Designing a nanobody against a PepSY domain-containing protein

The starting design is a 123-residue nanobody that sits along a helix of a PepSY domain-containing protein from Thermaceae.

Target: MLEVKEAVRIAMDYIQSLYSEKQLPELRLEEVELTPDNQFWEVTLSFVVREPTAYLSLGEAARTREYKVFRINAETGQVQSMKIRRF

Starting nanobody: QVQLVETGGGLVQAGGSLRLSCVASGGTISNINMGWFRQAPGKERDFVAGILSINGNTYYQDSVKGRFTISRDNAKNTVYLQMNSLKPEDTAVYYCKAFVFDYESLRILLEVWGRGTLVTVSS

Folding the sequences together gives this model.
């Protein structure tokens, strides 16, 4: 079974394989959890997303964080899914 | 410092195949994450395929899954993208990417892109 550090590294490498560095500003580890059946690590990462929707006349775009949950097979290290996490 | 050069692009008819090569120089790629991206005219650069150094696992954009295969040959310091069943929608400049991430500092230690190779798929 993967250790927690390996699961975190896989998630970090995976998301960065999908995007450029500039598309993931302020990337942050939020949490790591084994599923109750011990089959998956669930790693939550976040990064800043700029949403130029409101107040552009004020010269400032809205800033939010997007949260992604990575489900990683605890035996193989394969990333099964990357999904938006909502709180 | 690592430099990447892509080759293998060209004009191909729909349904055809191409193999792209990315040769690295100035360092070995065996411990480096590698991937392919593409940029169609007027669009942002988009992920195609990746291969992670930590476990060798491969990942693909849904639209190319089953048609494209990423692989590496460490002896030749080269990463490949085998593209089968090509469609006009696959027309783009294809870029090779190499990166190393330090999970303790949460910083990218290395991010290098190739110059790109053009793939044109005619109907």
């Amino acid at each position: 079974m993967l250790e927690v550090k390996e699961a975190v590294r896989i998630a970090m490498d995976y998301i960065q394989s999908l995007y450029s560095e500039k598309q993931l500003p302020e990337l942050r580890l939020e949490e790591v959890e084994l599923t109750p059946d011990n089959q998956f690590w669930e790693v939550t990462l976040s990064f800043v997303v700029r949403e130029p929707t409101a107040y552009l006349s004020l010269g400032e775009a809205a800033r939010t964080r997007e949260y992604k949950v990575f489900r990683i097979n605890a035996e193989t290290g394969q990333v099964q899914s990357m999904k938006i996490r909502r709180f | 410092q690592v430099q990447l050069v892509e080759t293998g692009g060209g004009l191909v008819q729909a349904g055809g195949s191409l193999r792209l090569s990315c040769v690295a120089s100035g360092g070995t790629i065996s411990n480096i994450n590698m991937g392919w991206f593409r940029q169609a005219p007027g669009k942002e650069r988009d992920f195609v395929a990746g291969i992670l150094s930590i476990n060798g696992n491969t990942y693909y954009q849904d639209s190319v899954k089953g048609r494209f295969t990423i692989s590496r040959d460490n002896a030749k310091n080269t990463v490949y993208l085998q593209m089968n069943s090509l469609k006009p929608e696959d027309t783009a400049v294809y870029y090779c990417k190499a990166f190393v991430f330090d999970y303790e500092s949460l910083r990218i230690l290395l991010e290098v892109w190739g110059r790109g190779t053009l793939v044109t798929v005619s109907s």

Numbering runs sequentially along each chain, not by an antibody scheme. The nanobody's CDR2 lies on the helix and reaches a loop at target G77 to V79. CDR3 follows the helix from target R9 to E21 just beyond it, while framework F37 and F47 meet its end at target L18.

The structures, and every verdict on whether binding rises, falls or holds, come from computation rather than measurement. Each mutant is built on and compared with the working design, the best so far. Substitutions are always in the nanobody.

Q: What does L52I/N55D do in CDR2?

A: It is predicted to bind far more weakly. L52 rests on target D13 and Y14, and N55 hydrogen-bonds to the target G77 backbone. The mutant has no reliable pose. Isoleucine's earlier branch may fit poorly, and aspartate cannot donate asparagine's hydrogen bond.

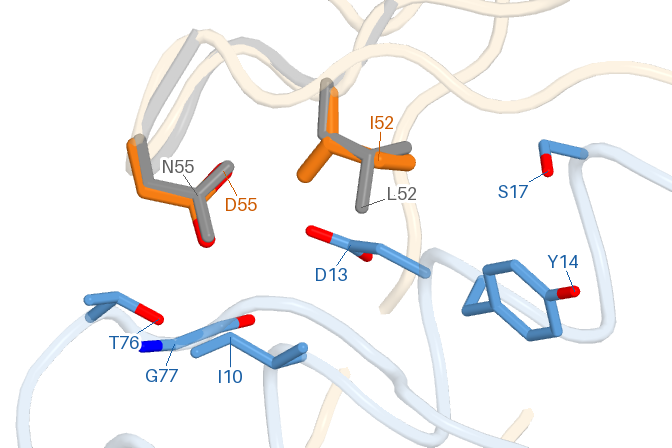
L52I/N55D overlaid on the earlier pose near target D13, Y14 and G77, with old side chains gray, new ones orange and target residues blue. The close-ups each come from a single predicted structure, whose polar contacts are dashed; the discussion ignores those that don't recur across predictions.

Q: How does S53D/F99R/I108L fare?

A: It scores far below the working design, with no dependable pose. F99 lies against target D13, Q16 and S17, I108 meets target Q16 and E21, and S53 has no steady partner. Trading a flat ring for a flexible, charged arginine is one plausible cost.

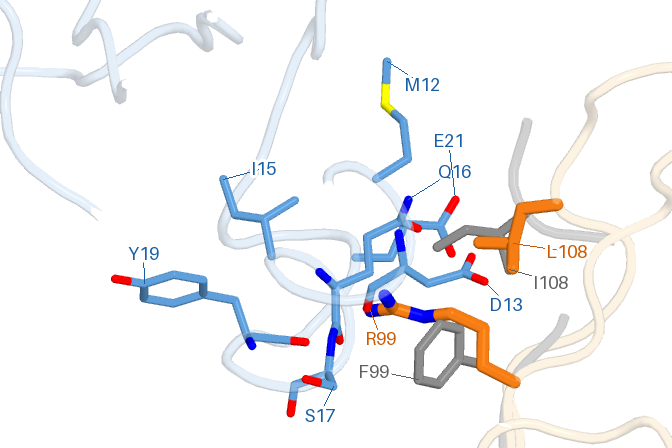
F99R/I108L overlaid on the earlier pose near target D13, Q16, S17 and E21.

Q: What about L52H/S53Y/Y59F, all in CDR2?

A: This is expected to be a much weaker binder, and its placement is unresolved. Y59 covers target Y14, Q78 and V79 and hydrogen-bonds to that valine's backbone. Phenylalanine lacks the hydroxyl, while the other substitutions may crowd the loop.

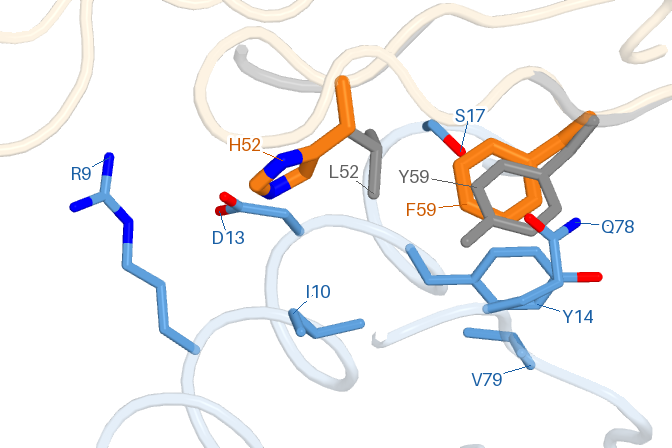
L52H/Y59F overlaid on the earlier pose near target D13, Y14 and V79.

Q: What happens with Y59R/Y103H?

A: The pair is predicted to destabilize the complex, and no trustworthy pose emerges. Arginine may cover target Y14 and V79 less well than Y59 does. In CDR3, histidine offers a smaller ring where Y103 leans on target R9.

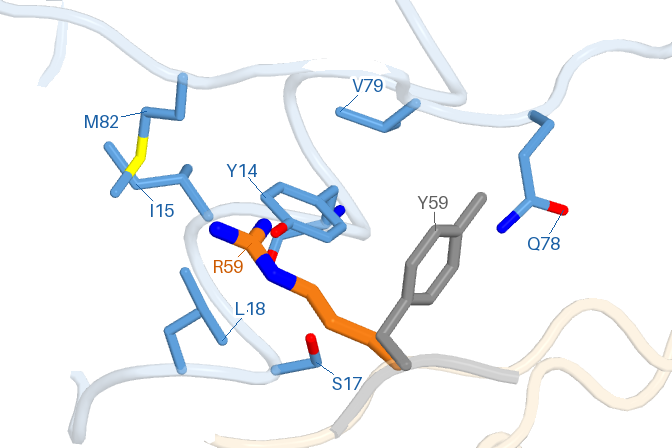
Y59R overlaid on the earlier pose near target Y14, Q78 and V79.

Q: How does L52P/F101L compare?

A: It scores far lower and finds no convincing pose. Proline restricts the backbone and shortens the side chain facing target D13 and Y14. Leucine replaces the F101 ring that lies on target M12 and Q16. Either could be responsible.

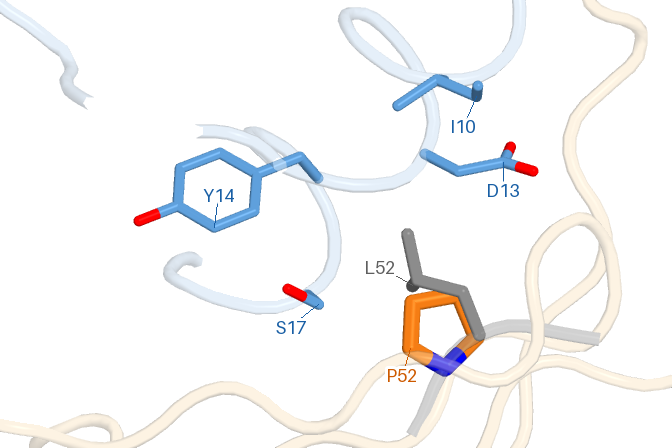
L52P overlaid on the earlier pose near target D13 and Y14.

Q: What does V100K/F101L do in CDR3?

A: It is predicted to bind more tightly and becomes the working design. L101 keeps the packing on target M12 and Q16, and the backbones of L101 and L110 gain hydrogen bonds to that glutamine. K100 only grazes it, where valine had no steady contact. L106 reaches target R28, although F37, F47 and F99 lose some packing.

CDR3 may settle better overall. The result also points to proline as the likelier problem in L52P/F101L.

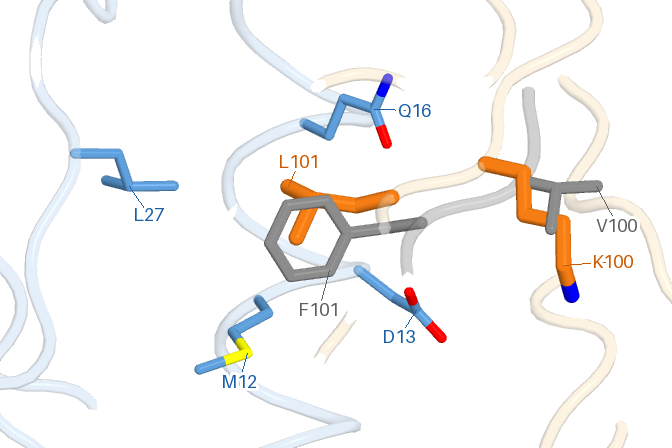
V100K/F101L beside target M12 and Q16.

Q: What follows from S53P/N55G?

A: A much weaker binder is expected, with no settled pose. The contacts explain little, since S53 has no steady partner and N55 now only brushes target I10, T76 and G77. Proline and glycine may alter the shape of CDR2.

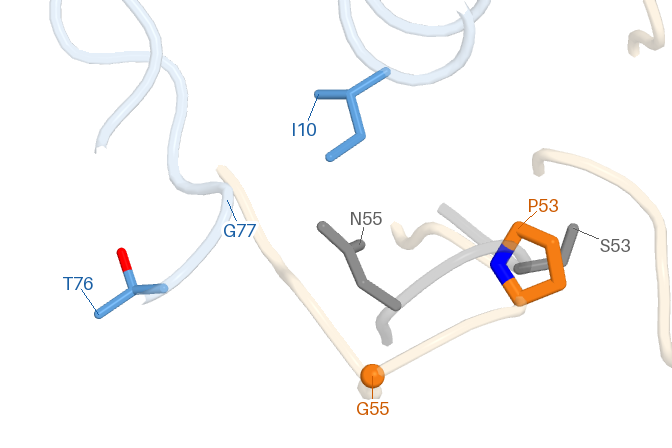
S53P/N55G overlaid on the earlier pose near target I10, T76 and G77.

Q: How does F99Y/I108T/E111Y perform?

A: It scores below the working design. Y99 adds hydrogen bonds to the backbone of target D13 and S17, and T108 trades packing for a hydrogen bond to target E21. However, Y111 loses the bond to target E21's backbone, and L101 and L110 lose theirs to target Q16. The new bonds apparently fail to repay the losses.

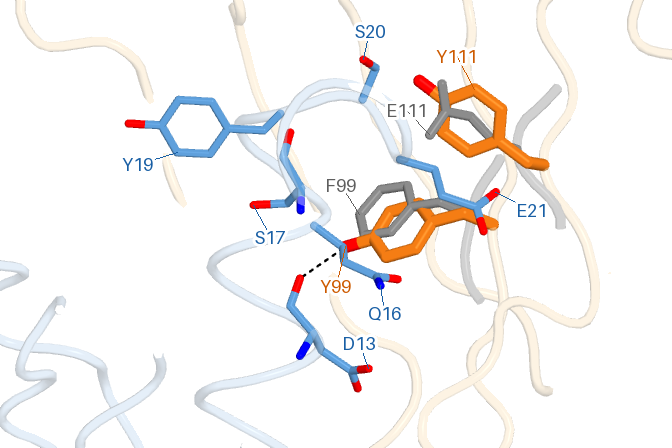
F99Y/E111Y near target D13, S17, S20 and E21.

Q: And L101T/Y103W/I108R?

A: It is predicted to bind more weakly. T101 hydrogen-bonds to target Q16 but gives up the packing on target M12, a greasy side chain that probably suits leucine better. W103 still covers target R9, M12 and D13 but loses tyrosine's hydrogen bond to the aspartate. R108 packs on the same residues as isoleucine.

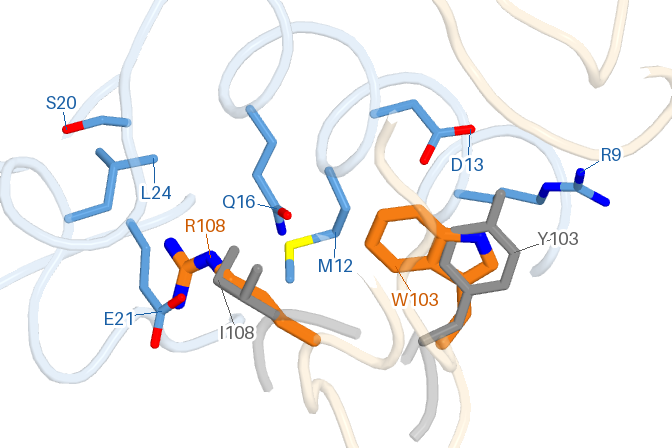
Y103W/I108R near target R9, D13, Q16 and E21.

Q: What is the effect of M34L/E111N?

A: It is predicted to stabilize the complex, and both substitutions carry forward. E111 hydrogen-bonds to the backbone of target E21, whereas N111 rests on target K22. F37 gains packing on target L18, Y19 and S20, though L101 loses its bond to target Q16. Removing a negative charge near the target glutamate may help. Position 34, in CDR1, has no steady contact either way, but an indirect contribution remains possible.

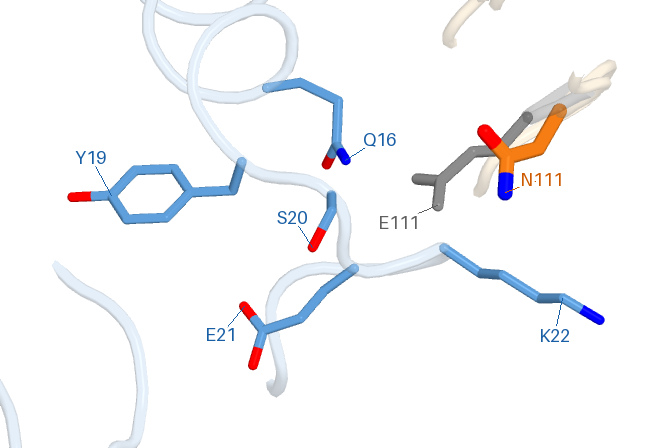
E111N near target S20, E21 and K22.

Q: Where does Y59L/K97L/F99H land?

A: Far below the working design, without a credible pose. Leucine side chains cannot reproduce the hydrogen bonds from Y59 to target V79 or from K97 to the backbone of target Q16 and Y19. Histidine also puts a smaller, more polar ring against the helix.

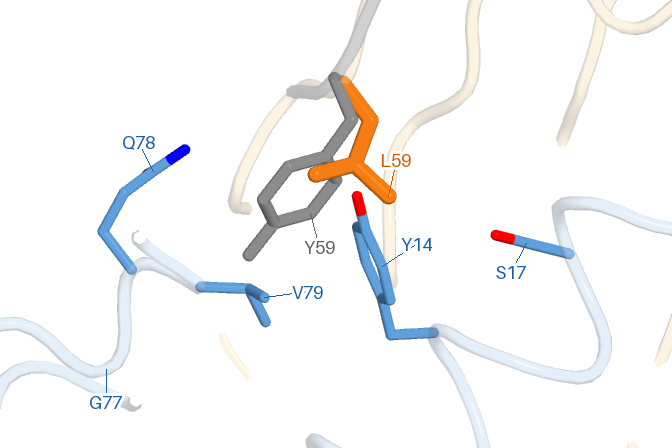
Y59L overlaid on the earlier pose near target Y14, Q78 and V79.

Q: What does F99Y/Y103V/I108M bring?

A: It is predicted to bind much more weakly. Y99 again bonds to the helix backbone, but V103 keeps only target R9, losing both packing and a hydrogen bond at target D13. M108 retains target Q16 and loses Q23, while L106 leaves target Q23 and L27. This suggests a looser CDR3 grip.

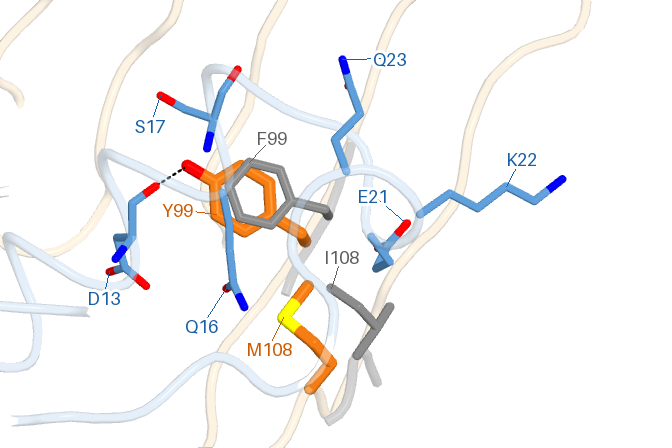
F99Y/I108M near target D13, Q16, S17 and Q23.

Q: How about L52G/R107T?

A: The pair is predicted to destabilize the complex severely, leaving its pose uncertain. Glycine removes the side chain resting on target D13 and Y14. R107 only skims target Q23, so the missing leucine seems the likelier cause.

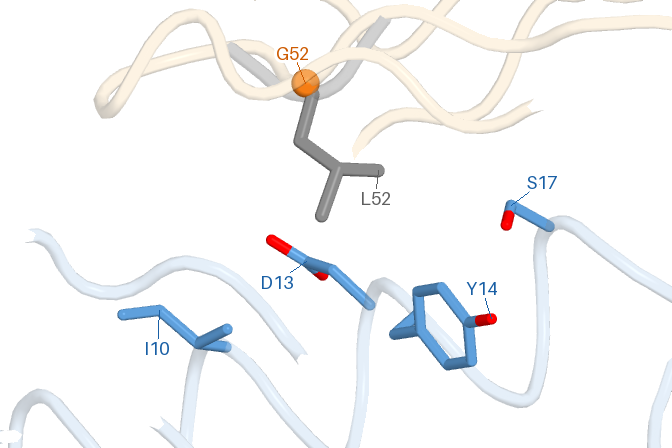
L52G overlaid on the earlier pose near target D13 and Y14.

Q: What changes with T58N/N111G?

A: It scores about level with the working design, which stays. T58's backbone bond to target Q78 and N111's packing on target K22 both disappear, and N57 and Y59 lose packing on target Q78. These contacts may be dispensable, though the losses alone do not explain the tie.

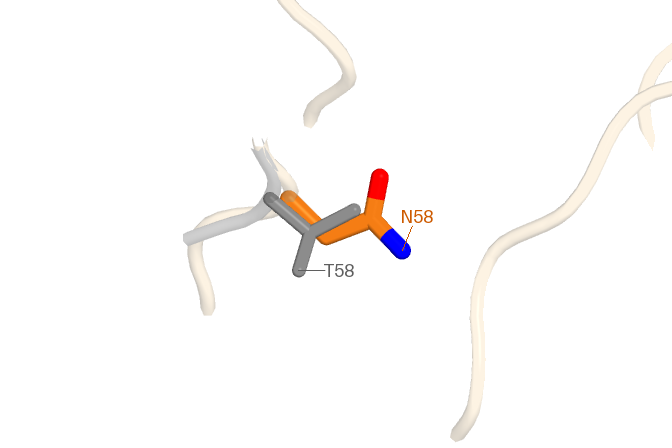
T58N, with no target residue close enough to draw.

Q: What does S53A/I108L/L110V do?

A: It is expected to be a stronger binder and becomes the working design. The contacts do not show why: positions 53 and 110 have no steady partner before or after, and L108 keeps target Q16 while losing Q23. Evidently I108L can be tolerated, which shifts suspicion for the earlier S53D/F99R/I108L result toward its charged substitutions.

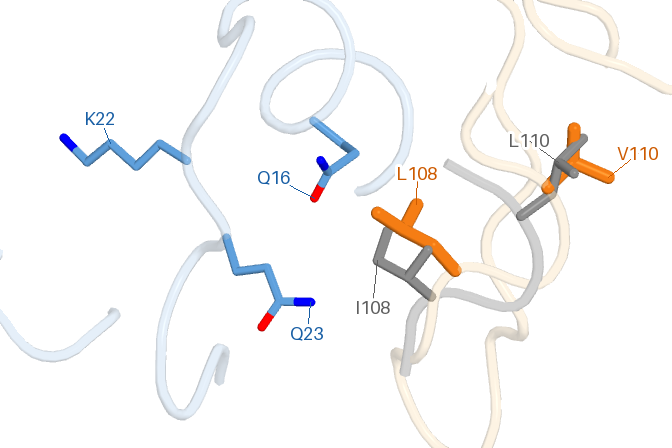
I108L/L110V near target Q16, K22 and Q23.

Q: How does Y59V/F99V turn out?

A: It scores far below the working design and cannot be placed reliably. Valine is probably too short to replace Y59 against target Y14, Q78 and V79, or F99 against target Q16 and S17.

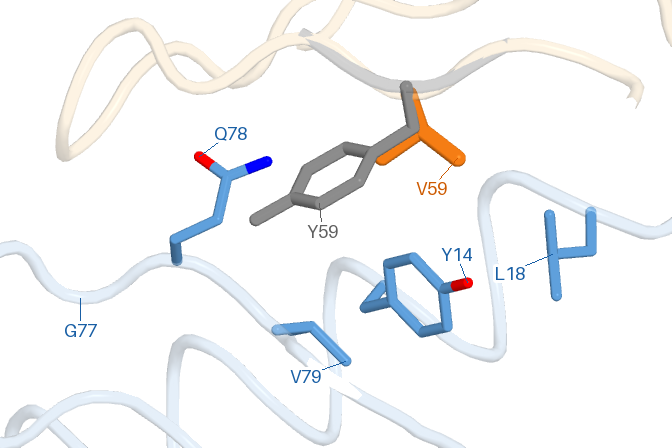
Y59V overlaid on the earlier pose near target Y14, Q78 and V79.

The best design overall carries M34L/S53A/V100K/F101L/I108L/L110V/E111N. It is predicted to bind far more tightly than the start, with moderate confidence in the modelled interface.

Final nanobody: QVQLVETGGGLVQAGGSLRLSCVASGGTISNINLGWFRQAPGKERDFVAGILAINGNTYYQDSVKGRFTISRDNAKNTVYLQMNSLKPEDTAVYYCKAFKLDYESLRLLVNVWGRGTLVTVSS

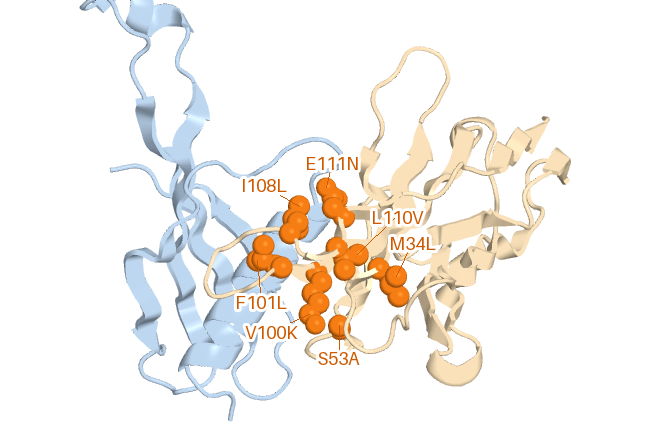
The final complex, with the target pale blue, the nanobody pale orange and side chains that differ from the start as orange spheres.

For this target, the predictions favor nonpolar and aromatic side chains along the helix, edged by hydrogen bonds. The nanobody's core contacts are leucine at 52 on target D13 and Y14, tyrosine at 59 on target Y14 and V79, phenylalanine at 99 on target Q16 and S17, and tyrosine at 103 on target R9 and D13. Every mutant altering one of these scores lower, although each carries other substitutions too.

Around that core, the predictions favor leucines at 101 and 108 against target M12 and Q16, and a small neutral residue at 111. They support keeping the hydrogen-bond donors N55 and K97 near the target backbone, and framework F37 and F47 against target L18. They argue against proline, glycine or added negative charge at the tested CDR2 positions, against shrinking the aromatic side chains at 59, 99 and 103, and against giving up packing merely to add a hydrogen bond.